Minibinder substitutions against a Ruminococcus S1 motif protein

A glutamate in one of the target's loops lies within reach of two binder helices at once. The target is an S1 motif domain-containing protein from Ruminococcus, possibly a single domain of it, and the binder is a 91-residue minibinder. All structures and binding outcomes here are computed, not measured.

Target sequence: MGVDSTVYICISFSDDKYYMELNKENVALREIILHSKSSIFEISCFDDCLAEGEVDIRQTEGEILKLTKEQFEEVWQGYTAPCRPEWNRVKESMTIGTLLNMKQCYIYPQGIILKQNHITGLCKKIDDFSLNKIVTVKITGYDDLNMWLIAEKI

Starting binder: MERLRRAFAELERGEVSQNLIFRLHMLYRRQRREFEYDNDLAGLAELKALVARVLRVIKDKLERDGADSKLVERYLMFESRFEYYFENRLQ

Co-folded model of the target and the binder:
Amino acid sequence: MGVDSTVYICISFSDDKYYMELNKENVALREIILHSKSSIFEISCFDDCLAEGEVDIRQTEGEILKLTKEQFEEVWQGYTAPCRPEWNRVKESMTIGTLLNMKQCYIYPQGIILKQNHITGLCKKIDDFSLNKIVTVKITGYDDLNMWLIAEKI
Amino acid sequence: MERLRRAFAELERGEVSQNLIFRLHMLYRRQRREFEYDNDLAGLAELKALVARVLRVIKDKLERDGADSKLVERYLMFESRFEYYFENRLQ
Repeated sequence: MGVDSTVYICISFSDDKYYMELNKENVALREIILHSKSSIFEISCFDDCLAEGEVDIRQTEGEILKLTKEQFEEVWQGYTAPCRPEWNRVKESMTIGTLLNMKQCYIYPQGIILKQNHITGLCKKIDDFSLNKIVTVKITGYDDLNMWLIAEKI
Repeated sequence: MERLRRAFAELERGEVSQNLIFRLHMLYRRQRREFEYDNDLAGLAELKALVARVLRVIKDKLERDGADSKLVERYLMFESRFEYYFENRLQ
């Protein structure tokens, strides 16, 4: 009855921890990396840390622990909570159909990550990617889990 | 750096694969993280030079061999995030 082919794991390697949400094709959708030598973390919605393409669990070093969705969400929501008030303000000001000038930054499996100030967007089509090029996009939706504007180049 | 150079040598001798691109990208990120922690600017410059060569070799092989779309996409992810780091994040 659900769409529960999604798998959640934590990989522990050299005291670093990699929390991952994987779809049915083992493509990483969200990732949090906790670095053992500092209190610094990386989180895929803002940082360029998402695993590229399909994750080969058989070739991944470290101990793998399967998580429930709830365990993964607790970690994700814990690290994103400070950003939620600003995200809500962004959605209120950036309604569907709004045009923005955004900078193309890098490519995820989901598409091109776009940035303007503290706003992050996703353009699903990767055609004509050019680093740091400013493009005009139209907002077509929101990804609330990642706090991304979904947009199309015009 | 030693593991990254060994993986690069493997790339130079053989064909591009998704696994090899993934390993090269992962080894790059781990080495980058170590140099960041140590504030090792000379190491970061050496890493930049090495990975630029890695990306050029991957690109040349993909263009020569008519690579499928998944290999091209994995290359583009690696290239874009490498360039983003050195042009936008590194202070």

That glutamate is target E52, met by binder helices 2 and 4. Each mutant is built on the best design so far, the incumbent, and compared with it. Substitutions always refer to the binder.

The first mutant is R74E/R81E/N88D, all in helix 4. R74 hydrogen-bonds to the backbone of target E52 and E54, R81 to the backbone of target L50, and N88 to target N132. R81 also lies against target D48, Y106 and Y108. Predicted engagement of the target wanes sharply, and the start stays. No reliable pose emerges. Added carboxylates plausibly clash with this acidic loop, though no single substitution can be blamed.

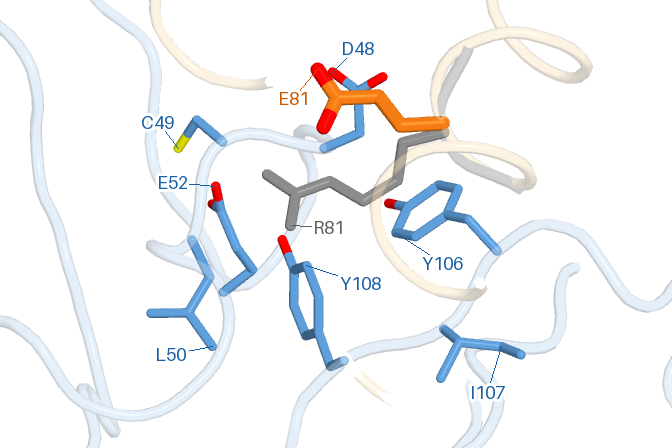
R81E laid onto the earlier design's pose near target D48, L50 and Y106, with the old side chain gray, the new one orange and target residues blue. Dashes in these pictures mark polar contacts in a single prediction; the discussion ignores those that don't recur across predictions.

L76A shortens a helix 4 leucine that grazes target I107 and I126. Here the substitution keeps predicted binding steady and is not adopted. Alanine still brushes I107, so the leucine's bulk seems to contribute little.

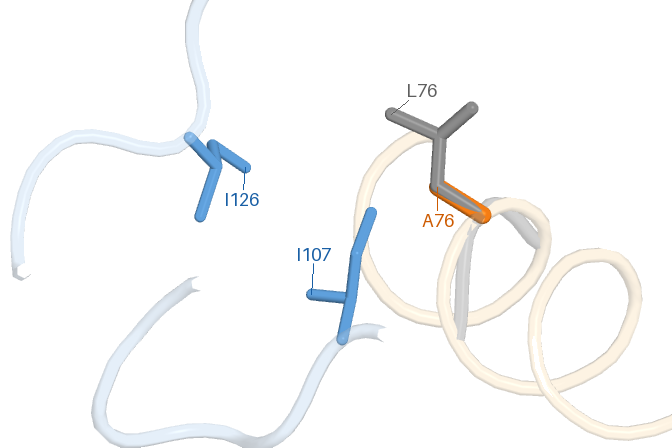
L76A beside target I107 and I126.

Y37F/R81I/E83I makes three side chains less polar. Y37, in helix 2, rests against target K37 and S38, R81 bonds to the target L50 backbone, and E83 skims target L131. The mutant is predicted to perform worse than the incumbent and is dropped. F37 keeps the tyrosine's contacts, and I83 settles against L131 while binder Y84 and E87 lose it. I81 retains target D48 and Y106 but has neither a charge nor a side-chain donor for L50, a possible cause of the decline.

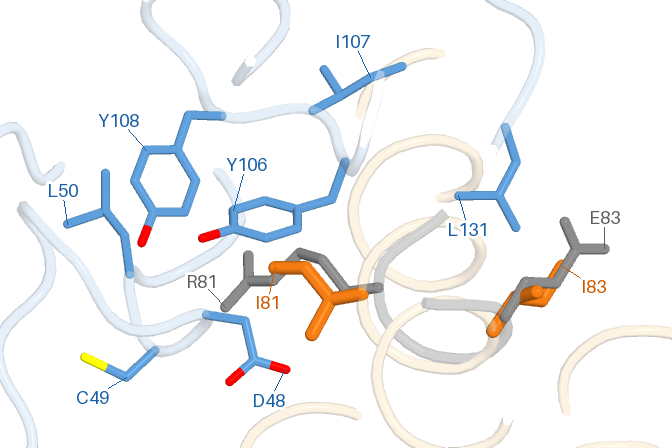
R81I and E83I with target D48, L50, Y106 and L131.

K70N/R81Y/N88S alters the helix 4 residues that form a salt bridge with target E54, a hydrogen bond to the target L50 backbone and another to target N132. Scoring suggests much poorer binding, so the start remains. The mutant cannot be placed with confidence. Removing two positive charges opposite an acidic surface is a reasonable suspect, but the effects are not separable.

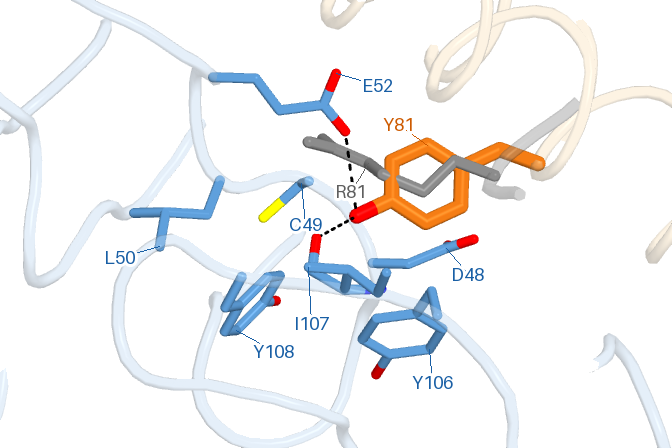
R81Y among target D48, L50, Y106 and Y108.

R81K changes only the arginine that sits among target D48, Y106 and Y108 and bonds to the L50 backbone. The mutant shows better predicted binding and becomes the incumbent. Lysine keeps the charge, the L50 bond and the contacts with D48 and Y106, giving up Y108. Binder R29 meanwhile gains salt bridges to target E42 and D48. A compact ammonium tip may fit this site more easily than a broad guanidinium.

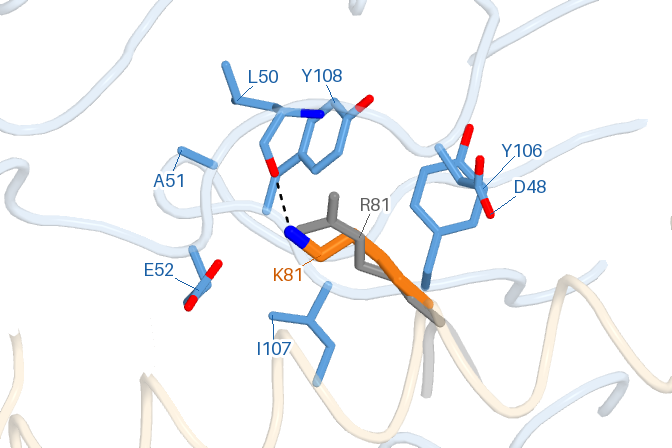
R81K with target D48, L50, Y106 and Y108.

N19L/K81Q/E87A spans both helices. N19 lies against target D56 and Q59, K81 bonds to the target L50 backbone, and E87 rests on target L131. The combination is a large predicted loss for binding and is discarded. No dependable pose is available to explain it. Neutralizing position 81 and putting leucine against a polar patch could both contribute.

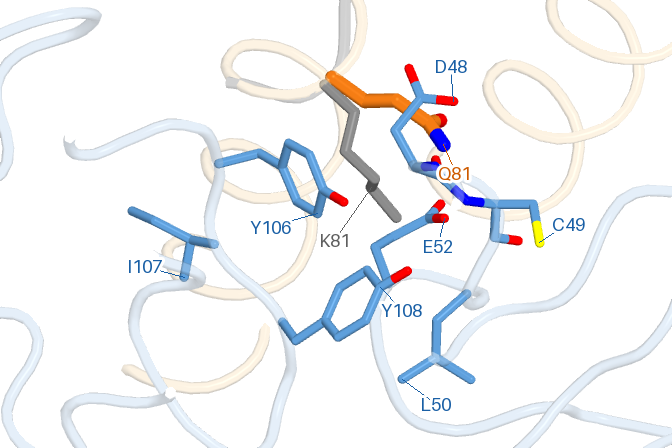
K81Q laid onto the earlier design's pose near target D48, L50 and E52.

Q18M/H25N/M26Y is confined to helix 2. Q18 grazes target E54, H25 hydrogen-bonds to target E52, and M26 touches target Y18. Modelled engagement persists about unchanged, and the incumbent stays. M18 is still marginal, N25 preserves the E52 bond, and Y26 adds target F13, while binder F22 loses target A51. These small shifts may offset one another.

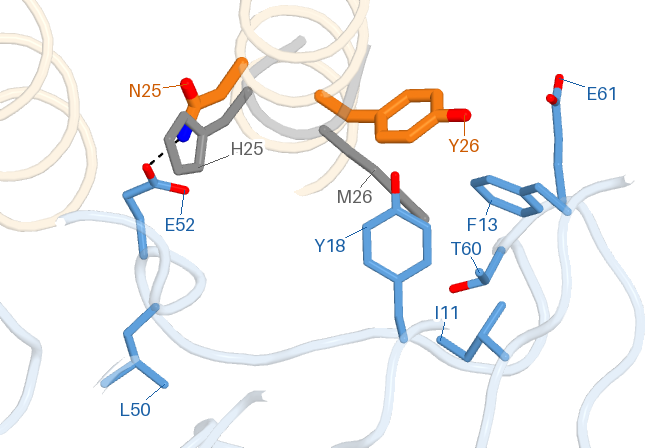
H25N and M26Y with target F13, Y18 and E52.

R29A removes the helix 2 arginine that forms salt bridges with target E42 and D48 and lies against C49. Here the substitution keeps computed binding level and is not retained. Alanine has no lasting target contact, but binder R30 and R74 pick up salt bridges to target E61 and E52. Those may compensate, or the original bridges may be worth little in competition with water. Either way, they seem unlikely to explain the benefit of R81K.

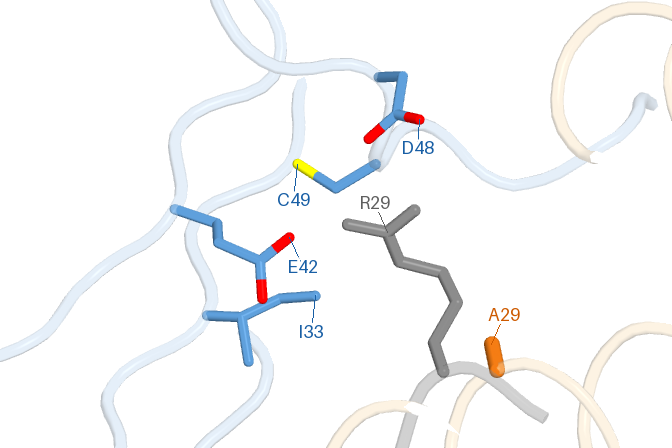
R29A near target E42, D48 and C49.

R3K affects a helix 1 residue that leans on target F13. The mutant is predicted to perform on par with the incumbent, which stays. Lysine makes no persistent contact, suggesting that this peripheral interaction is dispensable.

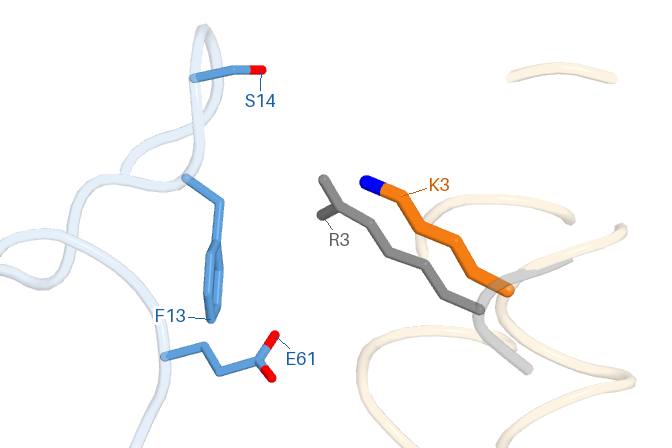
R3K near target F13 and E61.

R89P replaces an arginine at the end of helix 4 that pairs with target D48. Scoring suggests unchanged binding, and the substitution is left behind. The salt bridge disappears, and binder Y84 also loses D48. Proline usually disrupts helices, but so near the chain's end there is probably little to disrupt.

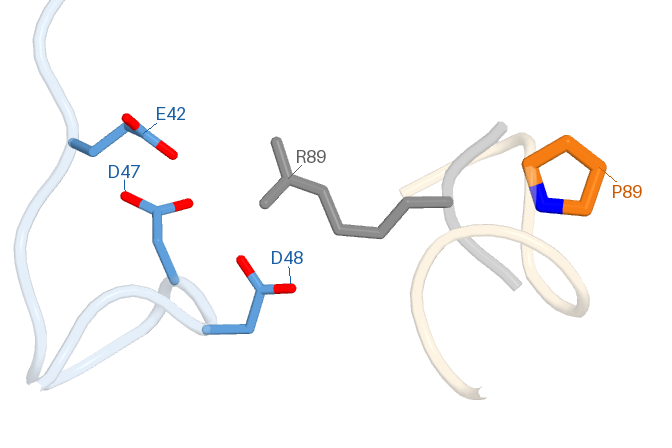
R89P near target D47 and D48.

K81Q/Y85W/E87A falls entirely in helix 4. K81 contacts target D48, L50 and Y106, Y85 skims D48, and E87 rests on target L131. The mutant shows far poorer predicted binding and is rejected. Q81 hydrogen-bonds to the backbone of both L50 and target I107, while W85 and A87 make only glancing contacts. Hydrogen bonding without a positive charge may be insufficient at 81. However, both K81Q mutants also carry E87A, which could share the responsibility.

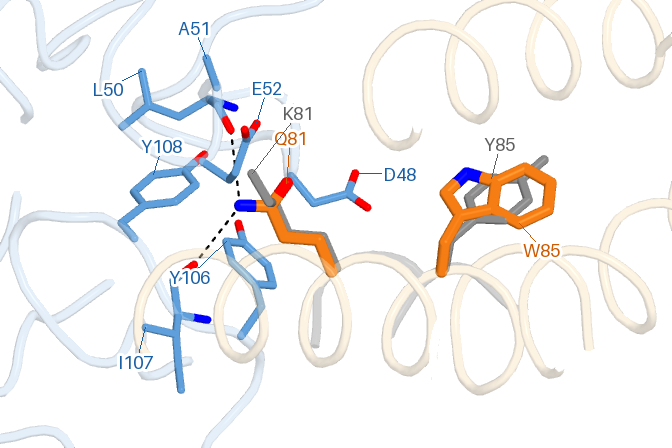
K81Q and Y85W with target D48, L50, Y106 and I107.

L76H puts a polar ring in place of the leucine that now only brushes target I107. It is a predicted gain for binding and joins K81 in the incumbent. Histidine touches I107 just as lightly, and binder R74 loses a contact with target E54. The contacts do not explain the gain.

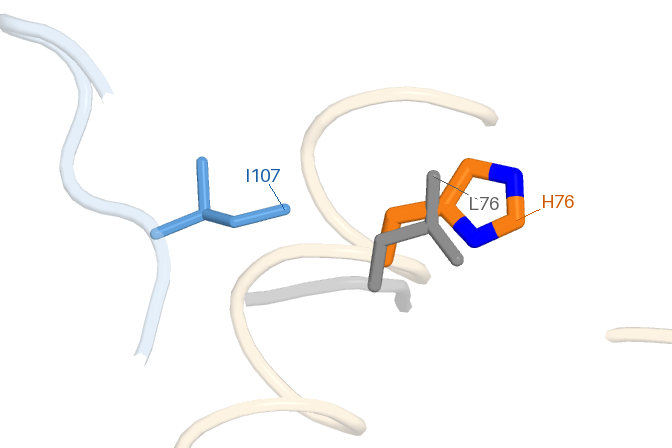
L76H beside target I107.

N19Q/H25F/M77G changes residues around the acidic loop. N19 bonds to the backbone of target E54 and touches D56 and Q59. H25 bonds to the backbone of target E52 and touches A51, and M77 lies against target E52, I107, Y108 and P109. Predicted engagement intensifies, and all three substitutions are carried forward.

Q19 hydrogen-bonds to E54, and F25 trades its predecessor's hydrogen bond for a nonpolar face spanning target L50, A51 and E52. G77 gives up most of the methionine's contacts, while binder I21 reaches target G53 and binder M26 reaches target M20. The room left by glycine may let the loop settle against helix 2, but credit belongs to the set.

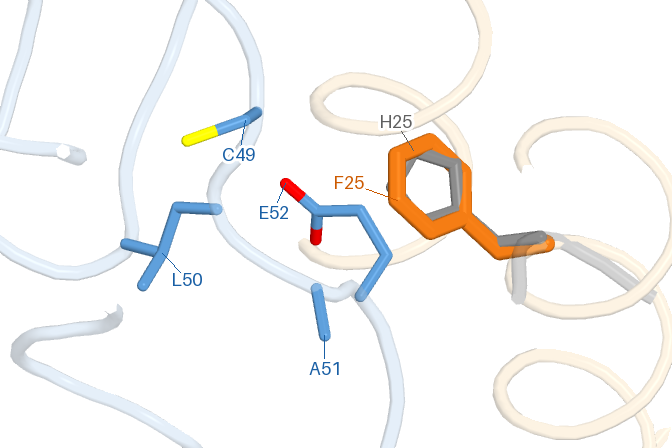
H25F with target C49, L50, A51 and E52.

Q18G strips the side chain from a helix 2 residue that touches target E54 and shares a backbone-to-backbone hydrogen bond with it. Here the substitution keeps predicted binding steady and is not kept. The bond survives, as it needs no side chain, which probably accounts for the tolerance.

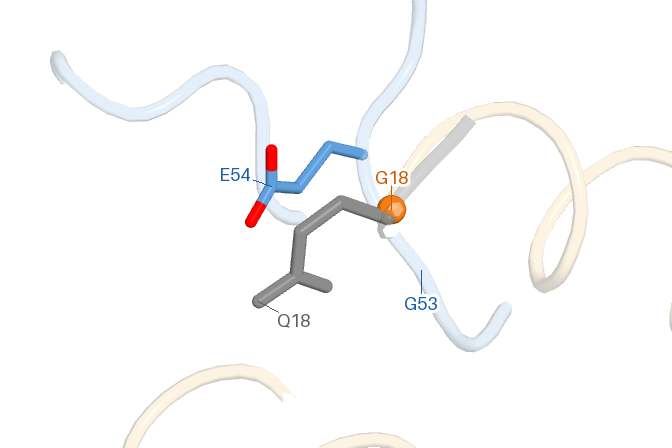
Q18G with target G53 and E54.

H76K replaces the histidine that grazes target I107. The mutant is expected to perform on par with the incumbent, so histidine stays. Lysine makes faint contact with I107 and target I126. The position may suit polar side chains generally, though no specific interaction shows why.

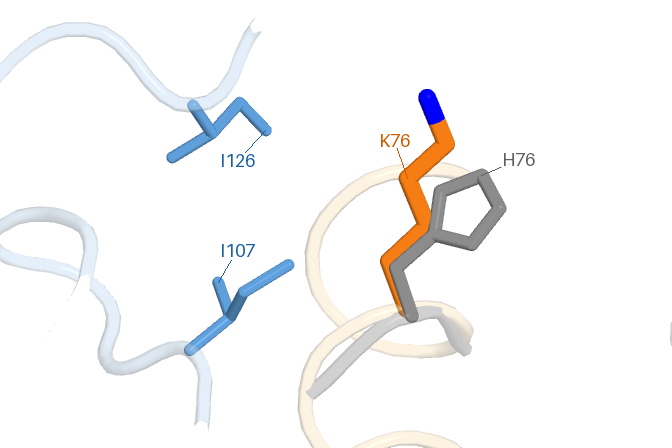
H76K beside target I107 and I126.

R29Q neutralizes an arginine that now pairs with target E31, lies against target Y18 and I33, and bonds to the C49 backbone. Scoring suggests unchanged binding, and the incumbent holds. Glutamine keeps only the C49 bond, while binder R33 gains a salt bridge to target D16. As with alanine, the charge at 29 appears optional.

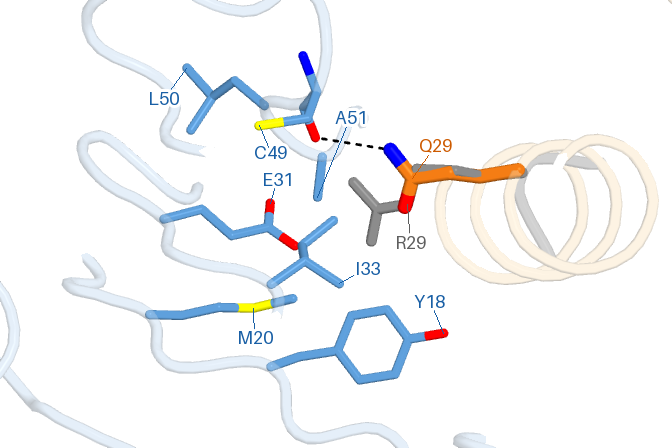
R29Q with target Y18, E31, I33 and C49.

Q18G/R29Q/E73L combines two earlier substitutions with one in helix 4. Q18 contacts target E54, R29 contacts target Y18, E31, I33 and C49, and E73 rests against target I126. The mutant shows unchanged predicted binding and is not adopted. The backbone bonds to E54 and C49 remain. L73 only skims target I107 and I126, apparently too loosely to profit from their nonpolar surface.

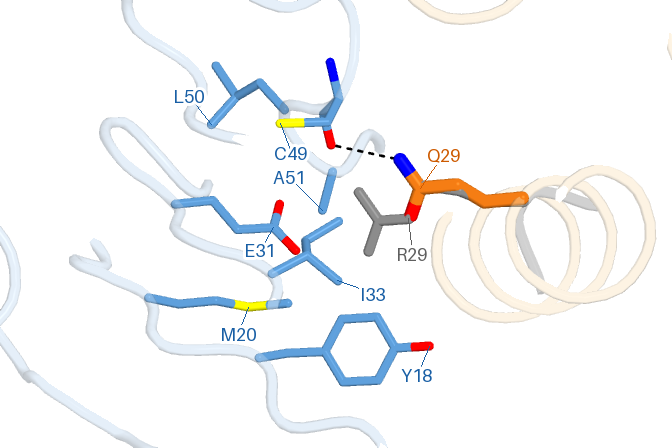
R29Q in the combined mutant, with target Y18, E31 and C49.

R89K changes the arginine near the C terminus, which has no lasting target contact in this incumbent. The substitution is predicted to be binding-neutral and is not taken. Lysine forms a salt bridge with target D48. Together with the proline result, this suggests that the bridge matters little whether present or absent.

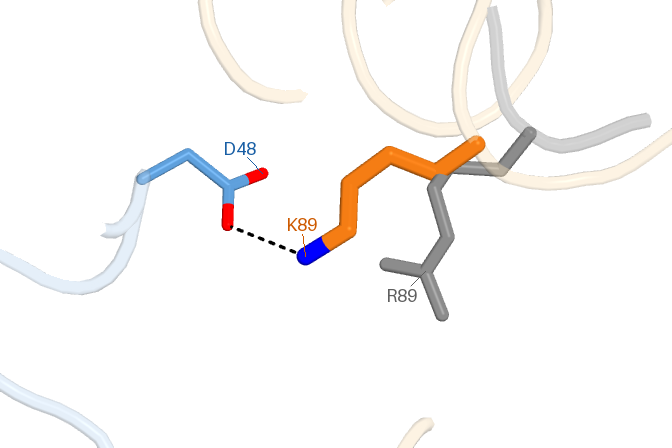
R89K with target D48.

The best design carries N19Q/H25F/L76H/M77G/R81K. Its predicted binding is far better than the start's, and its interface is modelled with confidence.

Final binder: MERLRRAFAELERGEVSQQLIFRLFMLYRRQRREFEYDNDLAGLAELKALVARVLRVIKDKLERDGADSKLVERYHGFESKFEYYFENRLQ

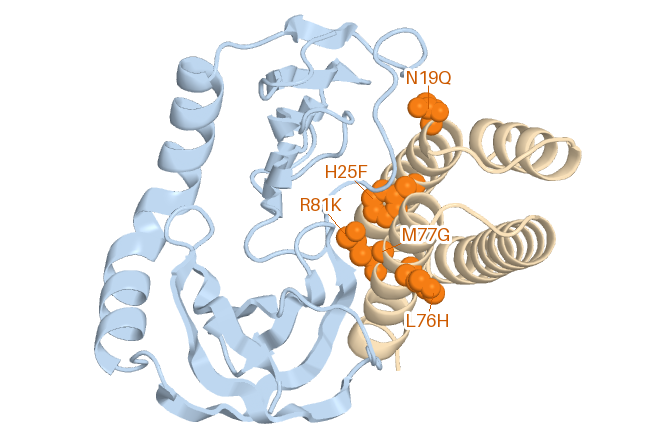
The whole final complex, with the target pale blue, the binder pale orange and side chains that differ from the start as orange spheres.

The predictions favor a binder that holds the target loop from D48 to D56 between two helices. On helix 4, they favor lysine at 81, which bonds to the target L50 backbone, lies against Y106 and Y108, and in the final model pairs with E52, as does binder R74. Binder S80 bonds to the target I107 backbone, Y84 covers target C105, Y106 and L131, and N88 bonds to target N132, though none of these three is tested alone.

On helix 2, the favored design lays nonpolar I21, F22 and F25 over the loop, with polar Q19 at target E54. F25 and Q19 are supported only together with the minimal G77. Histidine or lysine suits position 76, for reasons the contacts leave open. Positions 3, 18, 29 and 89 tolerate the replacements tried, so their side-chain contacts seem a low priority.

The predictions argue against adding acidic residues opposite the loop and, most consistently, against giving up the positive charge at 81. Every mutant lacking that charge is predicted to bind worse, although each also carries other substitutions.